# Supplementary Note: Sequential Swaps in a Nanobody Against 5-Carboxymethyl-2-hydroxymuconate Isomerase

The target is 5-carboxymethyl-2-hydroxymuconate isomerase from Alphaproteobacteria. Every structure and binding effect below was computed, not measured; the effects are plausible, but they remain predictions.

Target sequence, numbered sequentially: MPHLSIQYSPQLDQSHDIKALCEQLGEVMVETGVFPRAGVRVRAFPAHHEFVADGHPDNAFVAMQAFVGAGRSLEDKQGAGSAIYAVAEAFFSDRLAGGHFLLSFEIFENDPALSWKRNTILPRLKVEAEPR

Starting nanobody sequence, numbered sequentially: QVQLQESGGGLVQAGGSLRLSCATSTHYISALTMAWFRQAPGKEREFVAVLEFSESKIDYANSVKNRFTISRDNAKNTVYLQMNSLKPEDTAVYYCAAWFFPNKVGEAEGYKNWGQGTQVTVSS

In silico complex, binder last:
């Protein structure tokens, strides 16, 4: 089940709606068809302390990591990754036009022998979608 | 998953024009690579045009260069194929295709999302 973790410079809260970013990223993850809705999670954490490149006070960053289960092809992961990154790029297009911003994204695949999960959302969604 | 719906096909005389539309279900059309393919009776599906997400790169099959134009309207979540100077050999079913990262943008296997197709018939 995929989840997306975001760390970001807190100054961005004054200029960007980070909650909307999380919602848009969650939507596109489902729209790729690579990830089932019931497992998708996106969350963002402002950095309490940071240093970015040369330390210029206008510098800001957004760092994103997706953690995905094993068994998907490289092509599917690249498609999902491209979609996630493109949405983030568009969302921060104003910051990317300047000289004080770093946006990064990586995908990490878990080892199934080192993964534990229980999902109570999935069975609830299946019941709600069934015809009577 | 992204749903695609073509429209705008029909019968037209040689030398005429048509504009095909491909409506998408996504709010994120700007993240998609969108392509048109066509299939004439008894032939294999062939590449027509592509509009790549990144840098808005556009490419065309040699047989349609300078006659066809692919474009995108992000506000309407729609991709278009403007077809000018139509010839009888352009007669085919035209398919819209999309994926976020096609391995080869000119090959049908690179696309996971497809419309049902729209018929274009060019009479001599």
């Amino acid at each position: 089940m995929p989840h997306l973790s975001i760390q970001y410079s807190p100054q961005l809260d004054q200029s960007h709606d980070i909650k909307a970013l999380c919602e848009q990223l969650g939507e596109v993850m489902v729209e790729t068809g690579v990830f089932p809705r019931a497992g998708v999670r996106v969350r963002a954490f402002p950095a309490h302390h940071e240093f970015v490149a040369d330390g210029h006070p206008d510098n800001a960053f957004v760092a994103m990591q997706a953690f995905v289960g094993a068994g998907r092809s490289l092509e599917d992961k690249q498609g999902a990754g491209s979609a996630i990154y493109a949405v983030a790029e568009a969302f921060f297009s104003d910051r990317l036009a300047g000289g004080h911003f770093l946006l990064s994204f990586e995908i990490f695949e878990n080892d199934p022998a080192l993964s534990w999960k229980r999902n109570t959302i999935l069975p609830r969604l299946k019941v709600e979608a069934e015809p009577r | 998953q992204v749903q695609l719906q073509e429209s705008g096909g029909g019968l037209v005389q040689a030398g005429g024009s048509l504009r095909l539309s491909c409506a998408t279900s996504t709010h994120y059309i700007s993240a998609l690579t969108m392509a048109w393919f066509r299939q004439a009776p008894g032939k294999e599906r062939e590449f027509v045009a592509v509009l790549e997400f990144s840098e808005s790169k556009i490419d065309y099959a040699n047989s349609v260069k300078n006659r066809f134009t692919i474009s995108r309207d992000n506000a309407k979540n729609t991709v278009y194929l403007q077809m000018n100077s139509l010839k009888p050999e352009d007669t085919a079913v035209y398919y819209c295709a999309a994926w976020f990262f096609p391995n080869k943008v000119g090959e049908a296997e690179g696309y996971k999302n497809w419309g049902q197709g729209t018929q274009v018939t060019v009479s001599s």

## Trial 1: F101Y

The starting design was the first incumbent. Its F101, in CDR3, packed against the target's Q78 and S82. The swap kept the aromatic ring and added a hydroxyl.

F101Y was predicted to leave the nanobody a stronger binder, and it became the incumbent. Y101 packed on the same two target residues, so the contacts alone do not explain the gain. A plausible reason is that the added polar group suits a patch made of polar side chains.

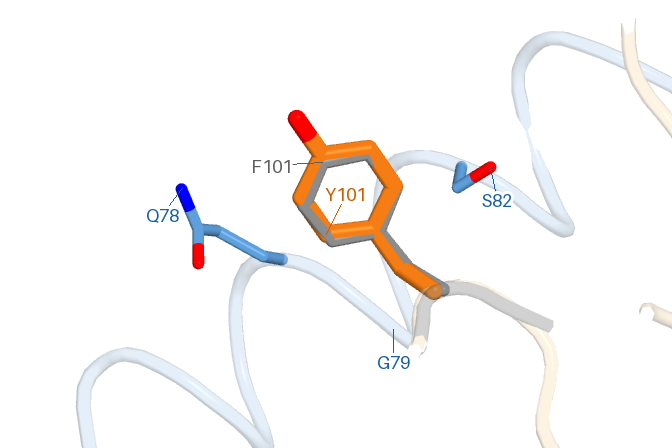
Close-up of F101Y, with the old side chain in gray, the new one in orange and target residues Q78, G79 and S82 in blue. In every panel, a dashed line is a polar contact in that particular model; the text goes by what most predictions agree on, which may be fewer bonds.

## Trial 2: F100Y

Next to it in CDR3, F100 packed on the target's T32, G79 and A83, and its backbone hydrogen-bonded to S82. This swap also added a hydroxyl to a phenylalanine.

For F100Y, the model expected binding to fall a long way, and the incumbent stood. The variant's placement was too uncertain for its contacts to be read. One inference is that the extra polar group was poorly accommodated in this version of the interface.

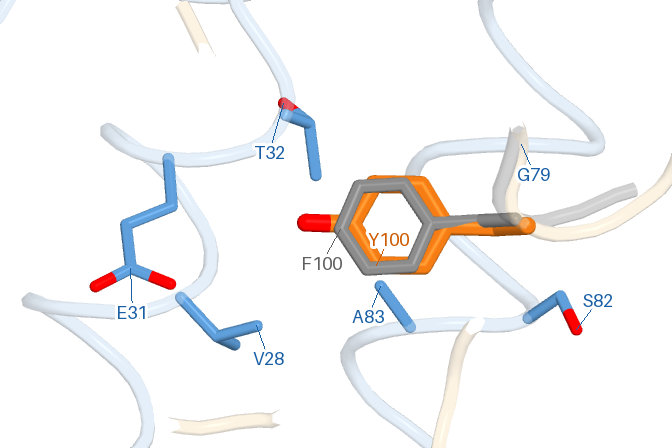
Close-up of F100Y, with the variant laid onto the earlier design's pose, near target residues V28, E31, T32, G79, S82 and A83.

## Trial 3: Y28E

Y28, in CDR1, lay across the target's Q24, E27, V28, E31 and V87. It also hydrogen-bonded to E27 and to the backbone of Q24. The swap replaced this large aromatic residue with a negatively charged one.

Checked in silico, Y28E looked like a severe downgrade, and the incumbent was kept. No reliable placement emerged. The likely problem is charge: a glutamate here would sit close to the target's own E27 and E31.

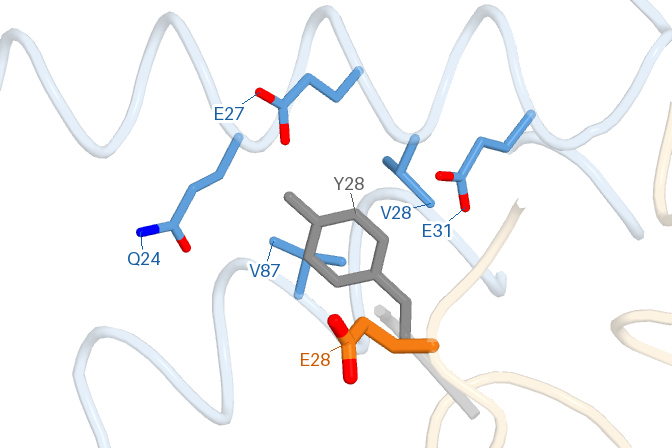
Close-up of Y28E, with the variant laid onto the earlier design's pose, near target residues Q24, E27, V28, E31 and V87.

## Trial 4: S54R

S54, in CDR2, made no steady contact with the target. The swap put a long, positively charged side chain in its place.

Adding S54R to the binder was predicted to make binding tighter, and the variant became the incumbent. R54 formed a salt bridge with the target's E89. Opposite charges meeting where there had been no contact is the probable source of the gain.

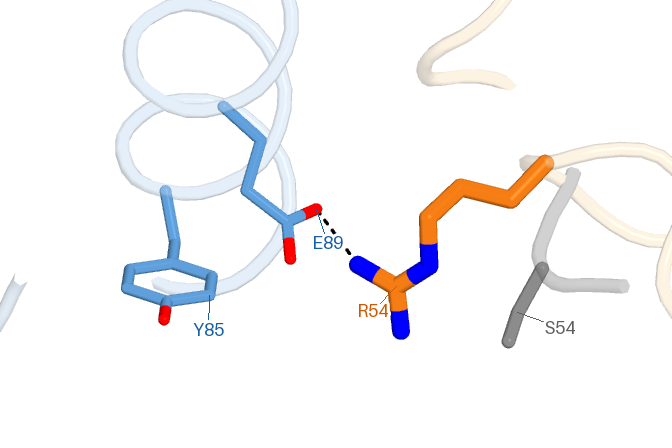
Close-up of S54R, with target residues Y85 and E89.

## Trial 5: Y28H + A31F

Two CDR1 residues changed together. Y28 still had its broad packing and its hydrogen bonds to the target's E27 and Q24 backbone, while A31 only grazed A86.

For binding to the target, Y28H + A31F was predicted to be harmful, so the incumbent stayed. F31 gained packing on the target's A86 and V87, but H28 kept only marginal contact with E31 and V87. The smaller, more polar histidine probably gave up more than F31 won, though the trial did not separate the two.

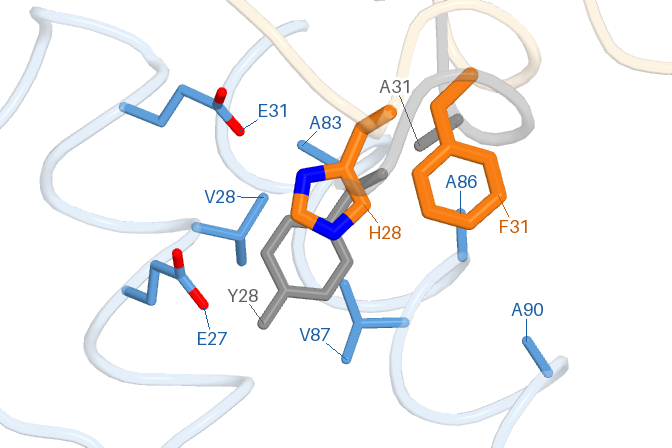
Close-up of Y28H + A31F, with target residues E27, V28, E31, A83, A86, V87 and A90.

## Trial 6: Y101R

Y101, carried forward from the first trial, packed on the target's Q78 and S82. The swap traded its ring for a long, charged chain.

The grip of the Y101R variant on the target was predicted to loosen greatly, and the incumbent held. The model could not settle on a trustworthy arrangement. Neither Q78 nor S82 carries a charge to pair with arginine, which may be why losing the ring went uncompensated.

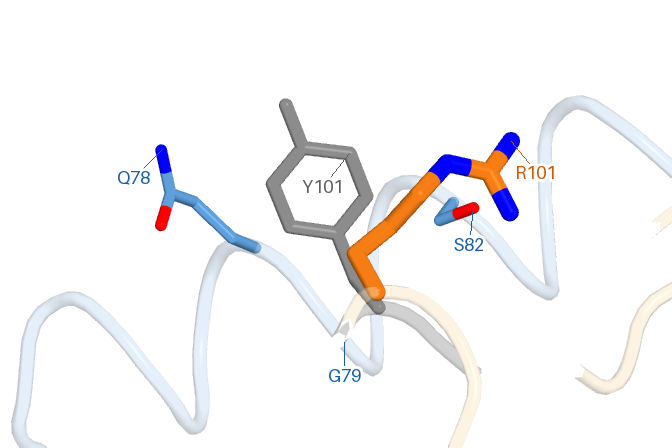
Close-up of Y101R, with the variant laid onto the earlier design's pose, near target residues Q78, G79 and S82.

## Trial 7: Y28L + K104D

Y28 again supplied its packing and hydrogen bonds to the target's helix. K104, in CDR3, had no steady target contact. One swap removed an aromatic ring, and the other reversed a charge.

Y28L + K104D was predicted to leave the nanobody a far weaker binder, and it was not carried forward. Neither new residue could be placed with confidence. Leucine has no ring to spread over the surface Y28 covered, a likely contributor, but the share due to K104D is unknown.

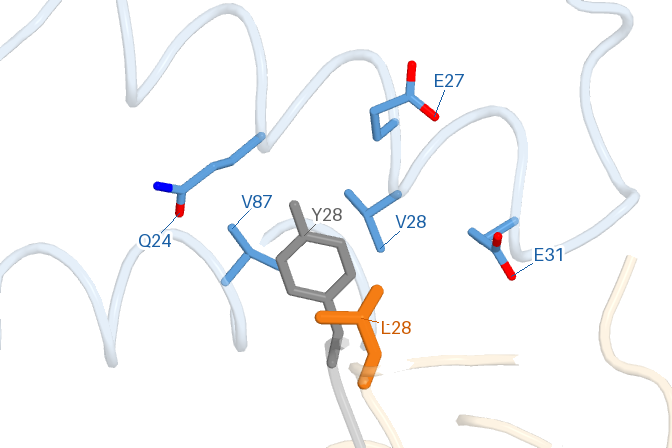
Close-up of Y28L, with target residues Q24, E27, V28, E31 and V87.

## Trial 8: F100V

F100 still packed on the target's T32, G79 and A83, with its backbone hydrogen-bonded to S82. Valine is also hydrophobic, but much smaller.

For F100V, the model expected binding to fall steeply, and the incumbent remained. The predicted pose was not dependable. Size is the simplest explanation: valine is probably too small to fill the space the phenylalanine ring had occupied.

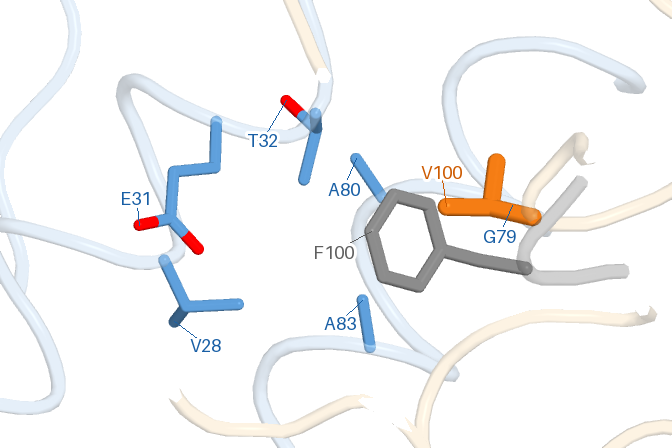
Close-up of F100V, with target residues V28, E31, T32, G79, A80 and A83.

## Trial 9: Y101Q

Y101 packed on the target's Q78 and S82. Glutamine is polar too, but uncharged and without a ring.

Checked in silico, Y101Q looked like a downgrade, and the incumbent was retained. Q101 touched the same two target residues, so the list of contacts does not account for the loss. The missing aromatic surface is the likeliest cause, suggesting that polarity alone is not enough here.

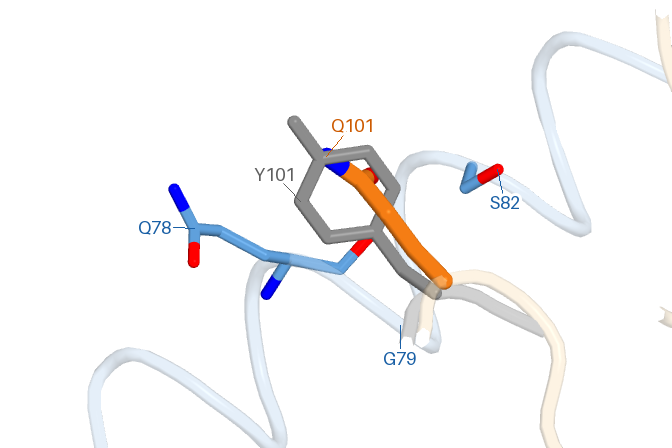
Close-up of Y101Q, with target residues Q78, G79 and S82.

## Trial 10: Y28M

Y28 packed on the target's Q24, E27, V28, E31 and V87 and hydrogen-bonded to E27 and the Q24 backbone. Methionine is long and hydrophobic, but not aromatic.

Adding Y28M to the binder was predicted to make binding weaker, and the incumbent stayed. M28 packed only on the target's V28 and V87, and the backbone hydrogen bond between the binder's V2 and the target's E31 disappeared. The narrower coverage by a ringless side chain fits the loss.

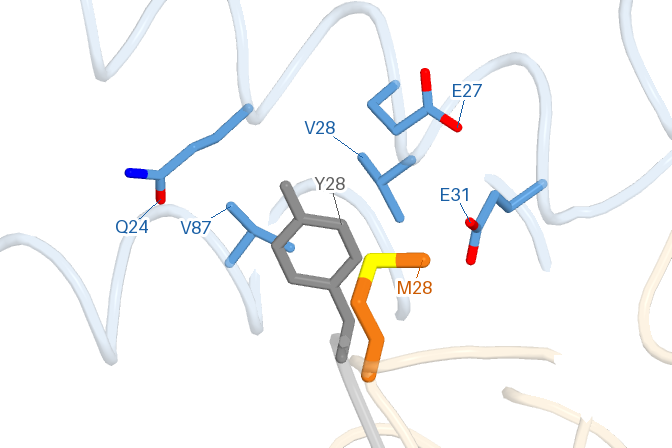
Close-up of Y28M, with target residues Q24, E27, V28, E31 and V87.

## Trial 11: Y28P + Y101F

Y28 held its usual place over the target's helix, and Y101 packed on Q78 and S82. One swap brought in proline, and the other restored the original phenylalanine at position 101.

For binding to the target, Y28P + Y101F was predicted to be very harmful, and the incumbent stood. Neither residue had a reliable pose. Since F101 was present in the starting design, proline's small, non-aromatic side chain is the likelier culprit, though the pair was not separated.

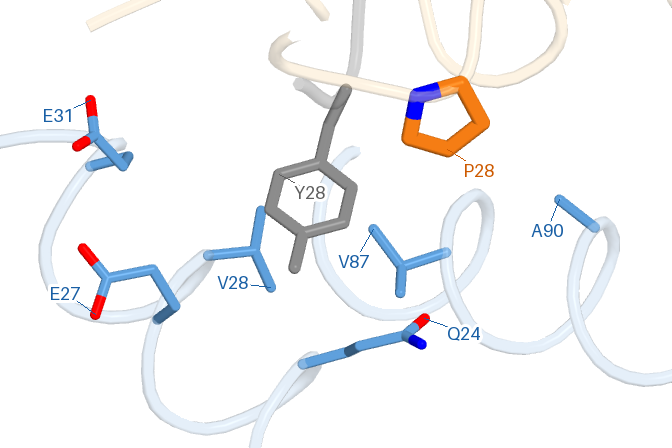
Close-up of Y28P, with target residues Q24, E27, V28, E31, V87 and A90.

## Trial 12: Y28F + F100Y

Here one tyrosine lost its hydroxyl and one phenylalanine gained one. Y28 used both packing and hydrogen bonds on the target; F100 packed on T32, G79 and A83, with its backbone bonded to S82.

The grip of the Y28F + F100Y variant on the target was predicted to tighten, and it became the incumbent. F28 kept its packing on Q24, E27, V28 and V87 but lost the hydrogen bonds. Y100 kept all of F100's contacts and added a hydrogen bond to E31. The binder's H27 also gained contacts with E27 and E31, while V2 exchanged its backbone bond to E31 for packing. F100Y had fared badly before, so its effect seems to depend on its surroundings, with F28 a possible but unproven partner.

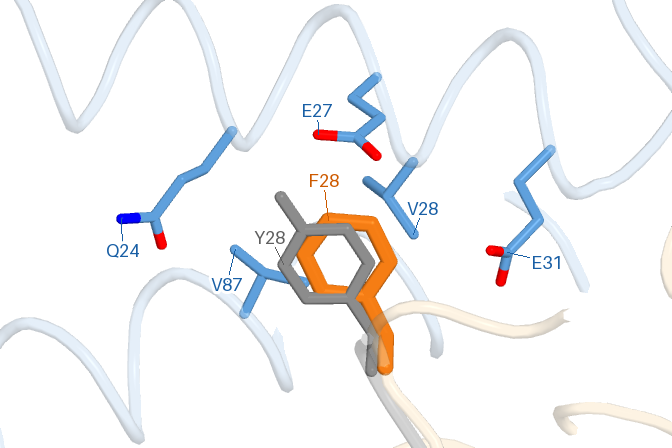
Close-up of Y28F, with target residues Q24, E27, V28, E31 and V87.

## Trial 13: F53E + Y100L

F53, in CDR2, packed on the target's A86. Y100 hydrogen-bonded to E31 and packed on T32, G79 and A83. The swaps replaced one ring with a negative charge and the other with a plain hydrophobic chain.

F53E + Y100L was predicted to leave the nanobody a much weaker binder, and the incumbent was kept. Its contacts could not be assigned with confidence. Both swaps removed aromatic surface, a probable common cause, but their shares cannot be divided.

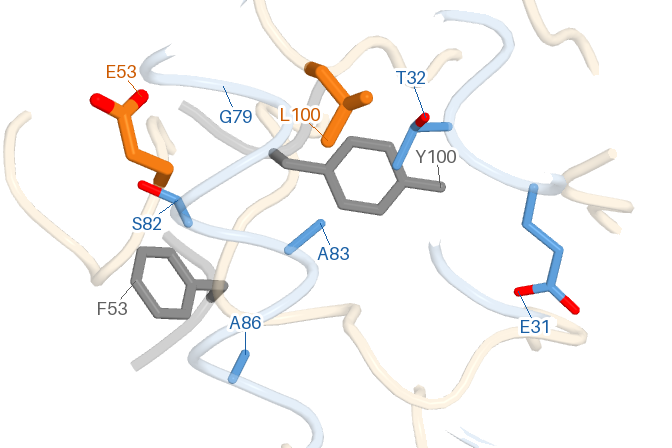
Close-up of F53E + Y100L, with target residues E31, T32, G79, S82, A83 and A86.

## Trial 14: A31G

A31 made only slight contact with the target's A86. The swap removed a single methyl group.

For A31G, the model expected binding to fall sharply, and the incumbent remained. G31 still brushed A86, but the binder's H27 lost its packing on E27 and F53 lost its packing on A86. These losses point to a disturbance beyond position 31, though why so small a change should cost so much is unclear.

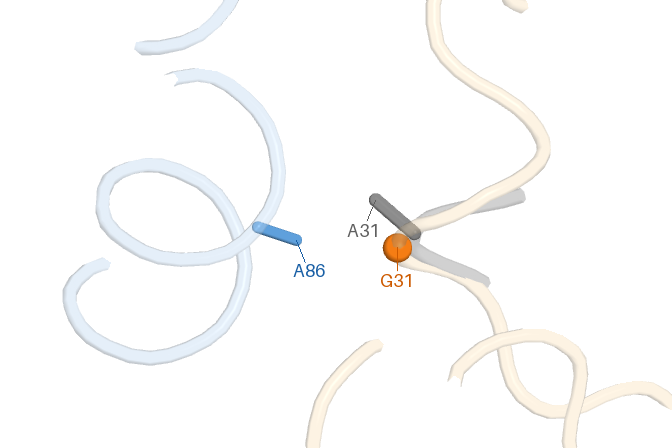
Close-up of A31G, with target residue A86.

## Trial 15: T26S + S30F + G106A

T26, in CDR1, hydrogen-bonded to the target's E31. S30, also in CDR1, and G106, in CDR3, had no steady target contact.

Checked in silico, T26S + S30F + G106A looked like an upgrade, and it became the incumbent. S26 kept the bond to E31, A106 still touched nothing, and F30 packed on the target's V87 and A90. That new hydrophobic contact is the most visible reason for the gain, although the three swaps were never tested apart.

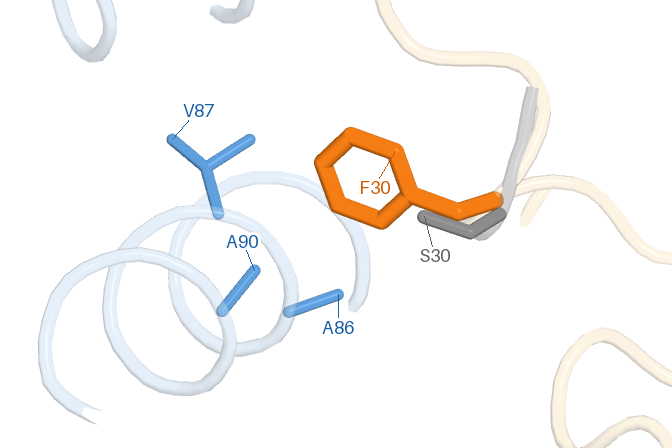
Close-up of S30F, with target residues A86, V87 and A90.

## Trial 16: S26E + W99Y

S26 hydrogen-bonded to the target's E31, and W99, in CDR3, packed on G79. The swaps introduced a negative charge and a smaller aromatic ring.

Adding S26E + W99Y to the binder was predicted to make binding far weaker, and the incumbent held. No placement was firm enough to interpret. A glutamate facing the target's E31 would be expected to repel it, but the trial cannot say how much W99Y contributed.

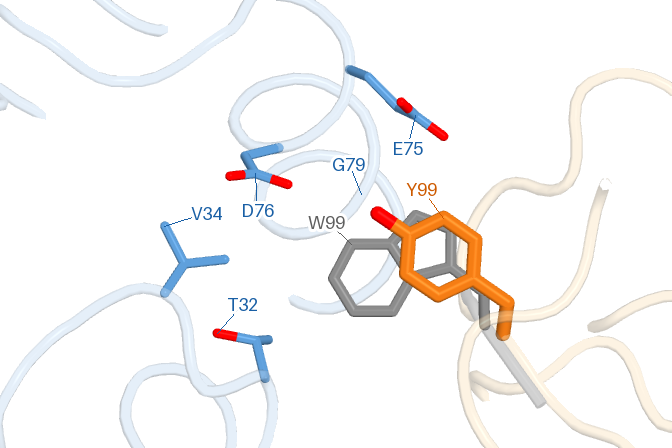
Close-up of W99Y, with target residues T32, V34, E75, D76 and G79.

## Trial 17: F30Y + A31G + Y100K

F30 packed on the target's V87 and A90, A31 lightly touched A83 and A86, and Y100 combined packing with its hydrogen bond to E31.

For binding to the target, F30Y + A31G + Y100K was predicted to be severely harmful, and the incumbent stayed. The new contacts could not be trusted. A31G had already been costly by itself, and Y100K removed another ring, so either could have contributed; the effect of F30Y is unresolved.

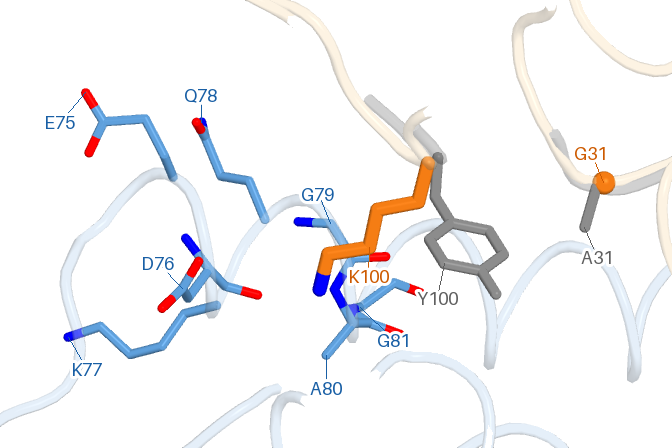
Close-up of Y100K + A31G, with the variant laid onto the earlier design's pose, near target residues E75, D76, K77, Q78, G79, A80 and G81.

## Final design

The overall best was the variant from trial 15, which carried F101Y, S54R, Y28F, F100Y, T26S, S30F and G106A. It was predicted to bind far more strongly than the starting design.

Final nanobody sequence: QVQLQESGGGLVQAGGSLRLSCATSSHFIFALTMAWFRQAPGKEREFVAVLEFRESKIDYANSVKNRFTISRDNAKNTVYLQMNSLKPEDTAVYYCAAWYYPNKVAEAEGYKNWGQGTQVTVSS

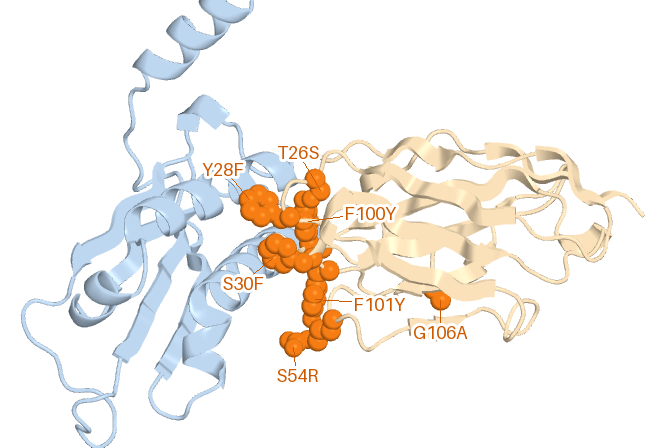
The whole final complex, with the target in pale blue, the binder in pale orange and the side chains that differ from the start as orange spheres.

## What this target wants from a binder

The predictions favor an aromatic surface laid over the target's helices, with polar groups at selected points. Position 28 appears to need a large ring against Q24, E27, V28 and V87. Phenylalanine served there alongside Y100, while glutamate and methionine failed alone, and histidine, leucine and proline failed in combinations.

Position 100 also favors a ring. Tyrosine can reach E31, but it helped only when it arrived with F28. Valine failed alone, and leucine and lysine failed in company. At position 101, tyrosine was favored over phenylalanine, glutamine and arginine, which suggests a ring with a polar group.

F30 offers hydrophobic contact with V87 and A90, and F53 with A86. W99 packs on G79. The evidence for keeping these three is weaker, because each was changed only alongside other residues. Alanine is favored over glycine at position 31.

The target's acidic residues reward well-placed polar or positive groups. S26 bonds to E31 and K112 pairs with D76, though K112 was never varied. R54 paired with E89 when introduced, but that bridge is absent from the final model's main contacts. The predictions advise against negative charge near E27 and E31, and against losing rings at positions 28, 100 and 101.